# Fitting a nanobody to a helical patch on a bacterial protein

The surface covered by this nanobody consisted mainly of two helices and an adjoining loop, where hydrophobic side chains lay among charged ones. It belonged to a bacterial UDP-N-acetylglucosamine 2-epimerase domain-containing protein. Every structure and outcome described here was computed, and none was measured.

Target sequence: MKRQAILIFSHELTGEQKKELKDKWGVNRIVPMPEDILETWGNVPPEIPSLKGFVRPVLEWLVKVAFPDDVVLVQGDFGATFIVVNFSLKLGLVPVYSTTKRDVTEEAYPGGEVRQNRIFKHQMFRRYEE

Starting nanobody sequence: QVQLVESGGGLVQAGGSLRLSCAASGSISSIVLMGWYRQAPGKERELVAAIRLVRGATYYADSVKGRFTISRDNAKNTVYLQMNSLKPEDTAVYYCAALTLEDRELYWGQGTQVTVSS

Residues are numbered sequentially along each chain, without an antibody numbering scheme. At the start, the binder's CDR3 loop lay across target Arg56, Leu59, Glu60, Ile83, Phe87, Lys90 and Leu91. CDR1 touched target Val63 and Leu91, while CDR2 met the target loop from Ala66 to Pro68. Each variant was made from the best design so far, and its changes were carried forward only if the prediction improved.

## The helical face and its neighbouring loop

The first variant had alanine in place of Val32 in CDR1 and aspartate in place of Tyr59 in CDR2. It was predicted to bind worse than the starting design. Binder Ala32 still touched target Val63, and binder Asp59 still touched target Pro68. Both offered less nonpolar surface to a hydrophobic partner, a plausible cost, although their effects could not be separated.

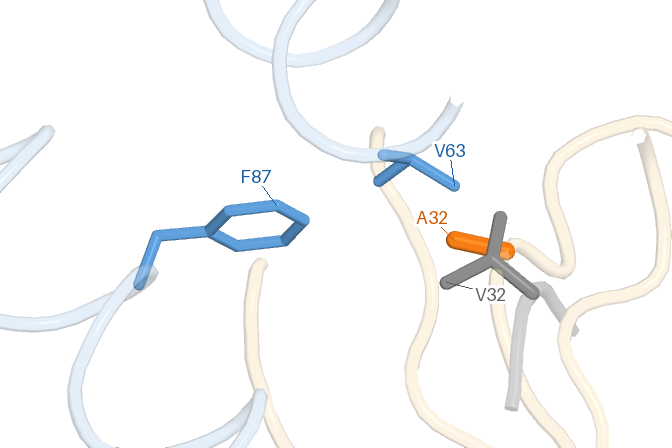
Alanine in place of binder Val32 near target Val63 and Phe87, with the old side chain in gray, the new one in orange and target residues in blue. The close-ups each come from a single predicted structure, whose polar contacts are dashed; the discussion ignores those that don't recur across predictions.

Valine in place of Tyr59 came next, along with phenylalanine in place of Leu101 and glutamine in place of Glu102 in CDR3. Predicted affinity was far lower. Binder Leu101 had nestled among target Arg56, Leu59, Glu60 and Phe87, with its neighbour Glu102 only grazing the surface and Tyr59 resting on target Pro68. The model could not place this variant reliably, leaving no new contacts to interpret.

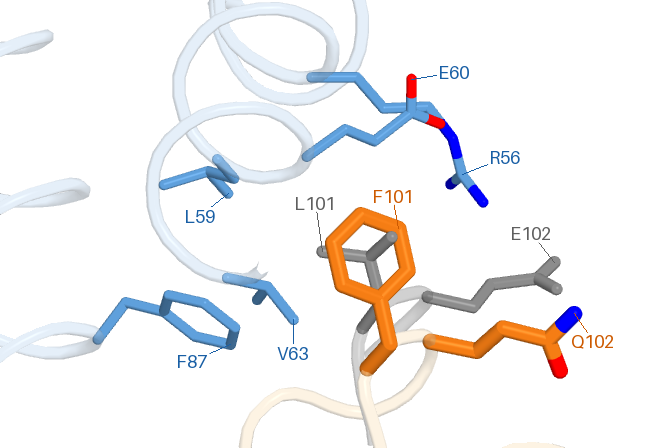
Phenylalanine in place of binder Leu101 and glutamine in place of Glu102, with target Arg56, Leu59, Glu60 and Phe87.

Another variant combined leucine in place of Tyr59, tyrosine in place of Leu99 and valine in place of Arg104. It came out far behind in the prediction. In CDR3, Leu99 had lain against target Phe87, Lys90 and Leu91, and Arg104 along target Leu59, Ile83 and Phe87. Enlarging one side chain and shortening the other may have spoiled that fit, but no dependable complex emerged to show it.

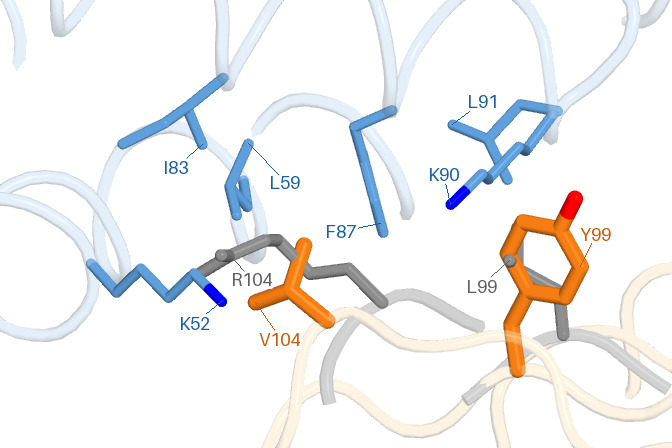
Valine in place of binder Arg104 and tyrosine in place of Leu99, with target Leu59, Ile83, Phe87, Lys90 and Leu91.

With phenylalanine in place of Arg52, phenylalanine in place of Leu101 and glutamate in place of Arg104, the nanobody was much less likely to bind, by the model. Arg52 in CDR2 had donated a hydrogen bond to the backbone of target Ala66, which a phenylalanine side chain cannot do. Since CDR3 changed too and the binding geometry was uncertain, the cause remained open.

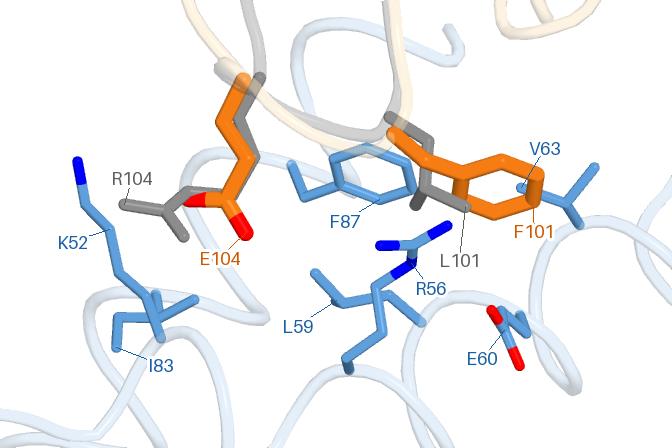
Phenylalanine in place of binder Leu101 and glutamate in place of Arg104, with target Lys52, Arg56, Leu59, Ile83 and Phe87.

Asparagine in place of Leu106, near the end of CDR3, lowered predicted affinity. The leucine had only brushed target Lys90, yet the variant had no well-defined position on the target. So light a contact did not explain the result, and the starting design remained the best so far.

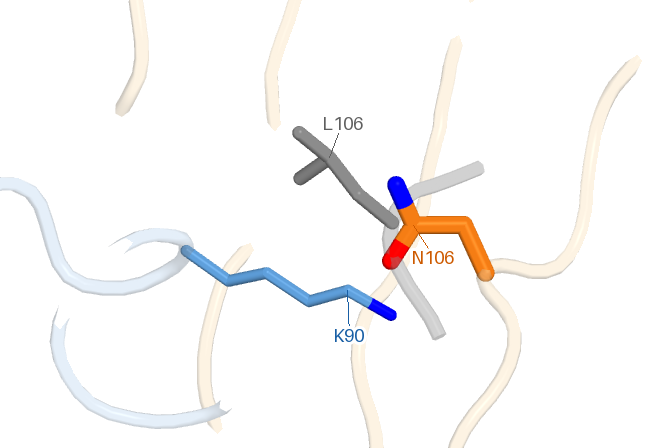
Asparagine in place of binder Leu106, beside target Lys90.

## Around target Val63, Pro68 and Leu91

Tyrosine in place of Arg52 gave a nanobody expected to be a much stronger binder. The arginine's bond to target Ala66 disappeared, while the new ring settled against target Phe67, Pro68 and Leu91 and the side chain hydrogen-bonded to the Leu91 backbone. Tyrosine probably suited this spot by pairing a nonpolar face with a polar tip.

Nearby, binder Val54 and Arg55 came into contact with target Lys64, and Arg55 bonded to the backbone of target Val65, although binder Arg104 lost touch with target Ile83. Tyr52 was carried forward.

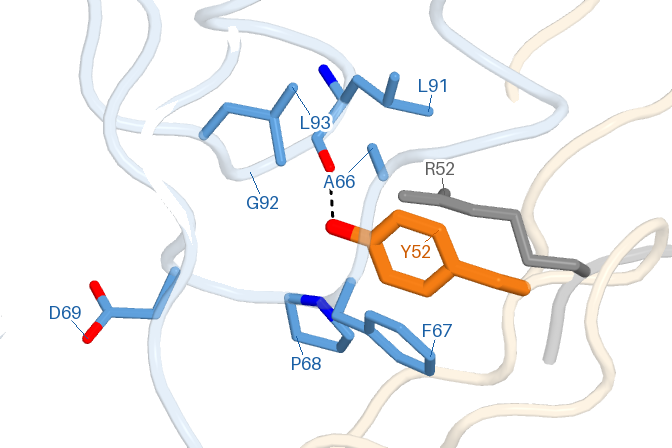
Tyrosine in place of binder Arg52, with target Ala66, Phe67, Pro68 and Leu91.

The Tyr52 design then received aspartate in place of Leu99 and proline in place of Glu102. It was predicted to bind far worse, and its placement became unreliable. Aspartate put a charge where leucine had met target Phe87 and Leu91. Proline removed the salt bridge that binder Glu102 now made with target Arg56, and may also have constrained CDR3. Either change could have been costly.

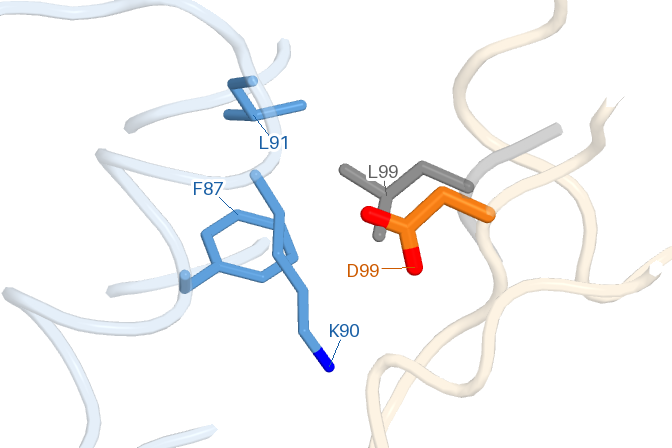
Aspartate in place of binder Leu99, with target Phe87, Lys90 and Leu91.

Phenylalanine in place of Val32, on its own, left the nanobody far behind in the prediction. The small CDR1 valine had fitted against target Val63, and the model found no convincing arrangement with the ring. The likeliest reading was that there was too little room for it.

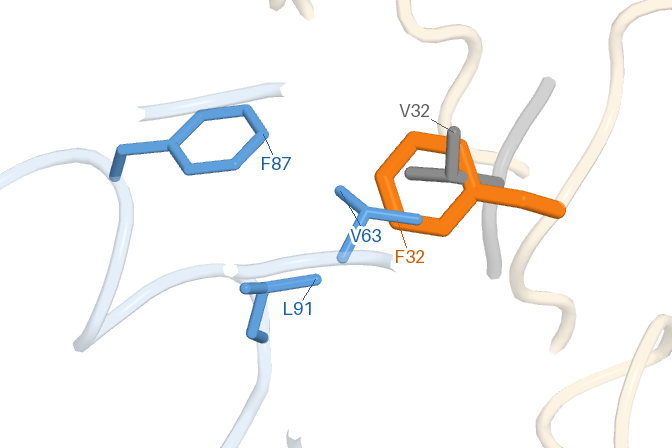
Phenylalanine in place of binder Val32, with target Val63, Phe87 and Leu91.

Isoleucine in place of Val32, together with tyrosine in place of Thr58 in CDR2, left predicted affinity about the same. Binder Ile32 kept target Val63 and also reached Phe87, whereas binder Tyr58 made no lasting contact where threonine had skimmed target Pro68. Meanwhile binder Tyr52 lost target Phe67, and binder Leu101 lost target Arg56 and Leu59. Gains and losses may have cancelled, and neither change was kept.

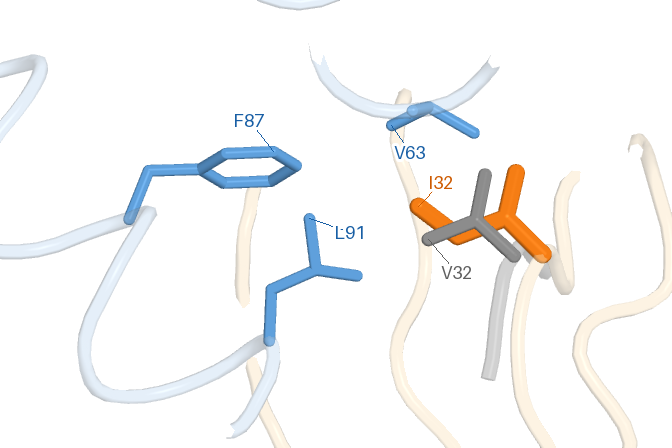
Isoleucine in place of binder Val32, with target Val63, Phe87 and Leu91.

The next variant carried isoleucine in place of Leu33 in CDR1, and tryptophan in place of both Tyr52 and Ala57 in CDR2. By the model, it was far less likely to bind. Binder Ile33 still met target Leu91, Trp57 touched target Ala66 as well as Phe67, and Arg104 regained target Ile83. However, binder Trp52 retained only target Pro68 and lacked tyrosine's hydrogen bond, while binder Val54 and Arg55 lost their hold on the target's Lys64 and Val65 segment. The bulky rings may have displaced CDR2.

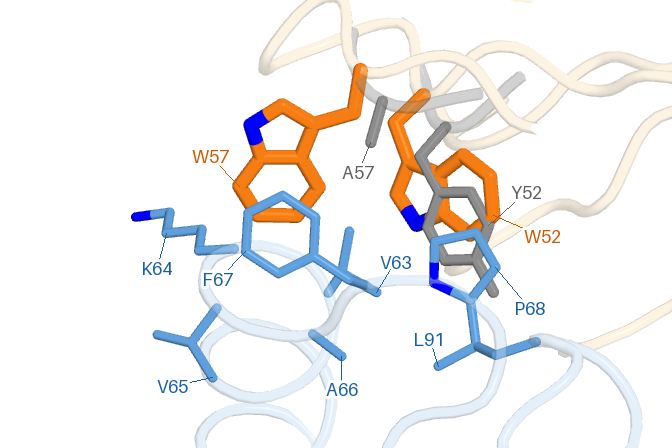
Tryptophan in place of binder Tyr52 and Ala57, with target Val63 through Pro68 and Leu91.

Lysine in place of Leu33 was paired with aspartate in place of Thr100 in CDR3, and this variant came out ahead in the prediction. Binder Lys33 preserved the contact with target Leu91 and added a hydrogen bond to the backbone of target Lys90, as a long carbon chain ending in an amine can. Binder Asp100, like the threonine, scarcely reached target Phe87, and binder Arg104 recovered target Ile83. The contacts pointed toward the lysine, but neither change was tested alone. Both joined Tyr52 in the best design so far.

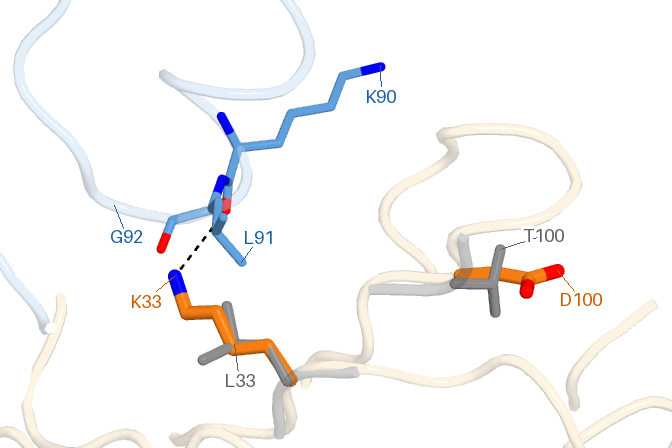
Lysine in place of binder Leu33 and aspartate in place of Thr100, with target Lys90, Leu91 and Gly92.

## The CDR3 and CDR2 sides of the interface

Isoleucine in place of Arg104 made no clear difference to predicted affinity and was not retained. It removed a positive charge close to target Lys52 and kept contact with that residue, Leu59 and Phe87, but no longer reached target Ile83. The binder's backbone bond to target Lys90 survived. Relief from repulsion may have been offset by the shorter reach.

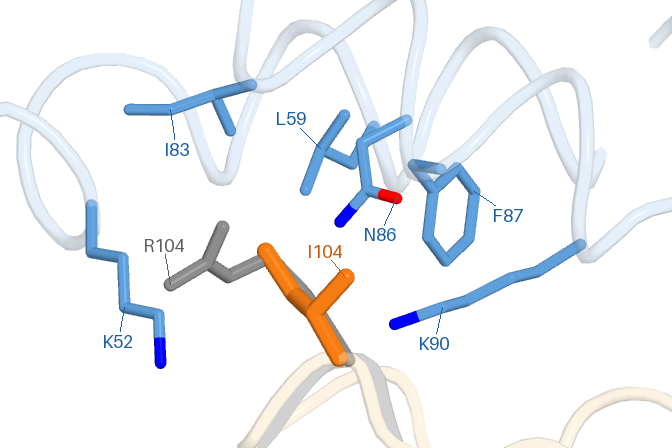
Isoleucine in place of binder Arg104, with target Lys52, Leu59, Ile83, Phe87 and Lys90.

With isoleucine in place of Tyr52, the nanobody was expected to be a weaker binder. Isoleucine touched target Ala66 and Phe67 in addition to Pro68 and Leu91, the tyrosine's partners in this design, and binder Tyr59 gained target Asp69. The hydrogen bond to the target Leu91 backbone was gone, however. This suggested that touching more residues could not make up for tyrosine's ring and hydroxyl.

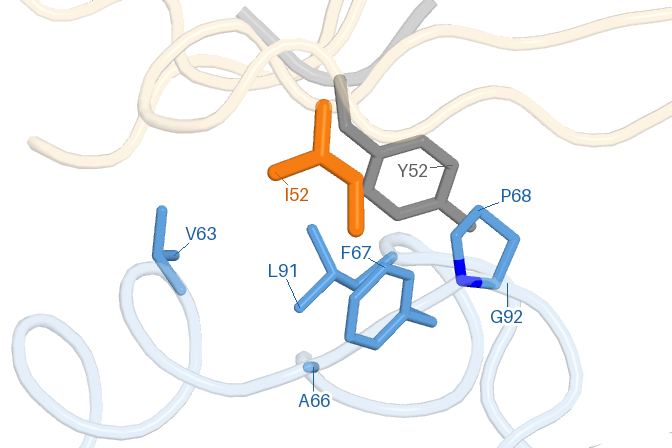
Isoleucine in place of binder Tyr52, with target Ala66, Phe67, Pro68 and Leu91.

Leucine in place of Tyr52, tyrosine in place of Leu99 and valine in place of Leu101 together gave much lower predicted affinity. These changes removed the hydroxyl directed at target Leu91 and resized both binder leucines that had met target Phe87. The modelled complex was too uncertain to show which mattered most.

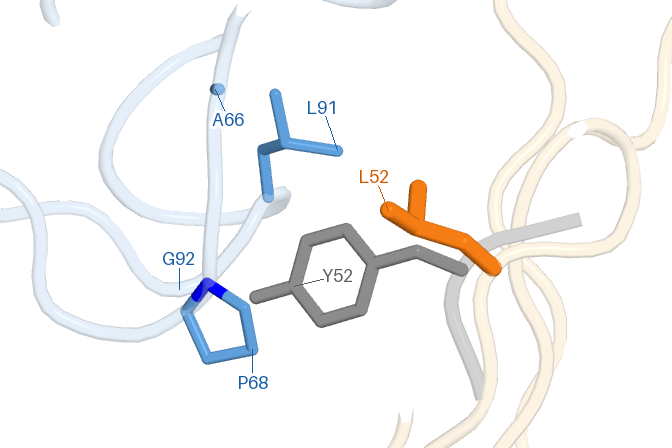
Leucine in place of binder Tyr52, superimposed on the earlier design's pose, with target Ala66, Pro68, Leu91 and Gly92.

Arginine in place of Tyr52, combined with phenylalanine in place of Leu101, was predicted to bind worse. The restored arginine touched target Leu91 but bonded to the backbone of target Ala66 instead. Binder Val54 lost target Val63, and binder Arg55 lost both its packing and its hydrogen bond with target Val65. Binder Phe101 kept leucine's partners and added target Val63. The visible losses thus lay in CDR2, though the phenylalanine's own effect was unresolved.

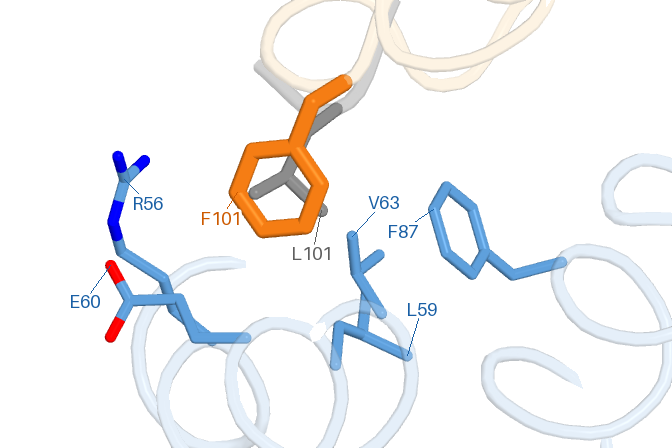
Phenylalanine in place of binder Leu101, with target Arg56, Leu59, Glu60, Val63 and Phe87.

## Around target Arg56 and Phe87

Isoleucine in place of Glu102 came out roughly level in the prediction. The salt bridge to target Arg56 gave way to a glancing contact. That ion pair apparently contributed little overall, as is common when water competes for the charges. The best design so far kept its glutamate.

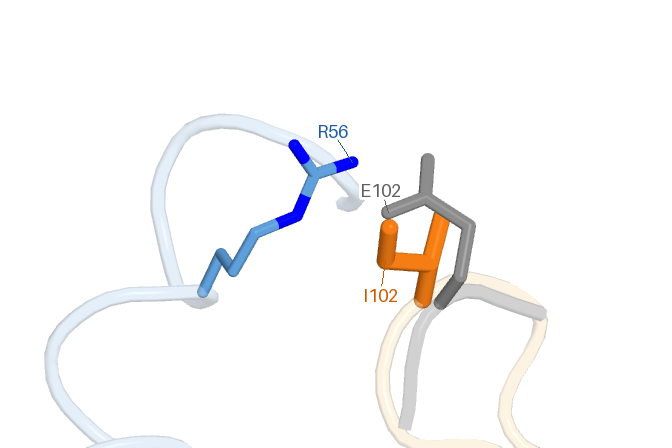
Isoleucine in place of binder Glu102, beside target Arg56.

A variant with isoleucine in place of Ala57 and tyrosine in place of both Glu102 and Arg104 had higher predicted affinity. In CDR2, Ile57 extended alanine's contact with target Phe67 to Pro68. In CDR3 the salt bridge vanished, but the backbones of Tyr102 and Leu101 hydrogen-bonded to target Arg56.

Binder Tyr104 kept arginine's packing partners and its backbone bond to target Lys90. It also reached target Arg56 and bonded to the backbone of target Lys52, with no like charge now beside that lysine. A long, neutral side chain with a polar tip seemed well matched to this site, although the gain could be assigned only to the combination. All three changes were carried forward.

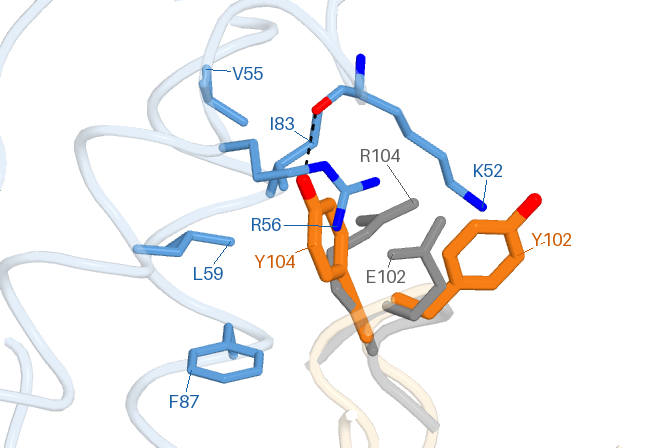
Tyrosine in place of binder Arg104 and Glu102, with target Lys52, Arg56, Leu59, Ile83 and Phe87.

Methionine in place of Leu99 made the nanobody much less likely to bind, by the model. Like leucine, it touched target Phe87, Lys90 and Leu91. Farther along CDR3, Tyr102 exchanged its backbone bond to target Arg56 for simple packing, and Tyr104 lost contact with that arginine. Leucine's branched shape may have helped seat the loop, but these shifts only partly explained so large a drop.

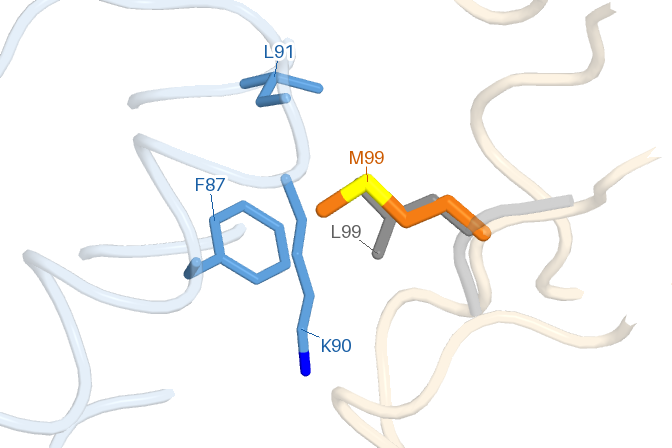
Methionine in place of binder Leu99, with target Phe87, Lys90 and Leu91.

## The interface as a whole

The best design overall differed from the start by Lys33, Tyr52, Ile57, Asp100, Tyr102 and Tyr104. It was predicted to bind far better than the starting nanobody, and its interface was modelled with confidence.

Final nanobody sequence: QVQLVESGGGLVQAGGSLRLSCAASGSISSIVKMGWYRQAPGKERELVAAIYLVRGITYYADSVKGRFTISRDNAKNTVYLQMNSLKPEDTAVYYCAALDLYDYELYWGQGTQVTVSS

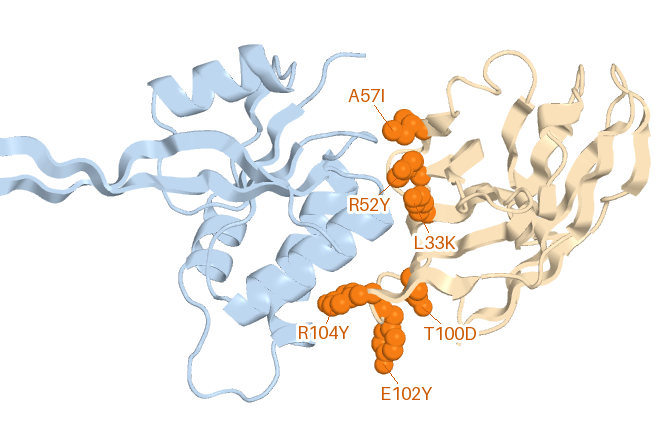
The whole final complex, with the target in pale blue, the binder in pale orange and side chains that differ from the start as orange spheres.

Against this target, the predictions favored side chains that covered nonpolar surface while hydrogen-bonding to the target's backbone. The clearest case was binder Tyr52, against target Pro68 and Leu91, accompanied by binder Val54 and Arg55 around target Lys64. Binder Lys33 and Tyr104 followed the same pattern, though each arrived with other changes. Around target Phe87, the favored design kept leucine at binder positions 99 and 101, with firmer evidence for 99. It also had a compact, branched residue at position 32 against target Val63, and Ile57 and Tyr59 over the target loop. Binder position 102 did not need a salt bridge.

The predictions argued against phenylalanine at binder position 32, asparagine at 106, giving up Tyr52, and replacing Leu99 even with a residue as similar as methionine.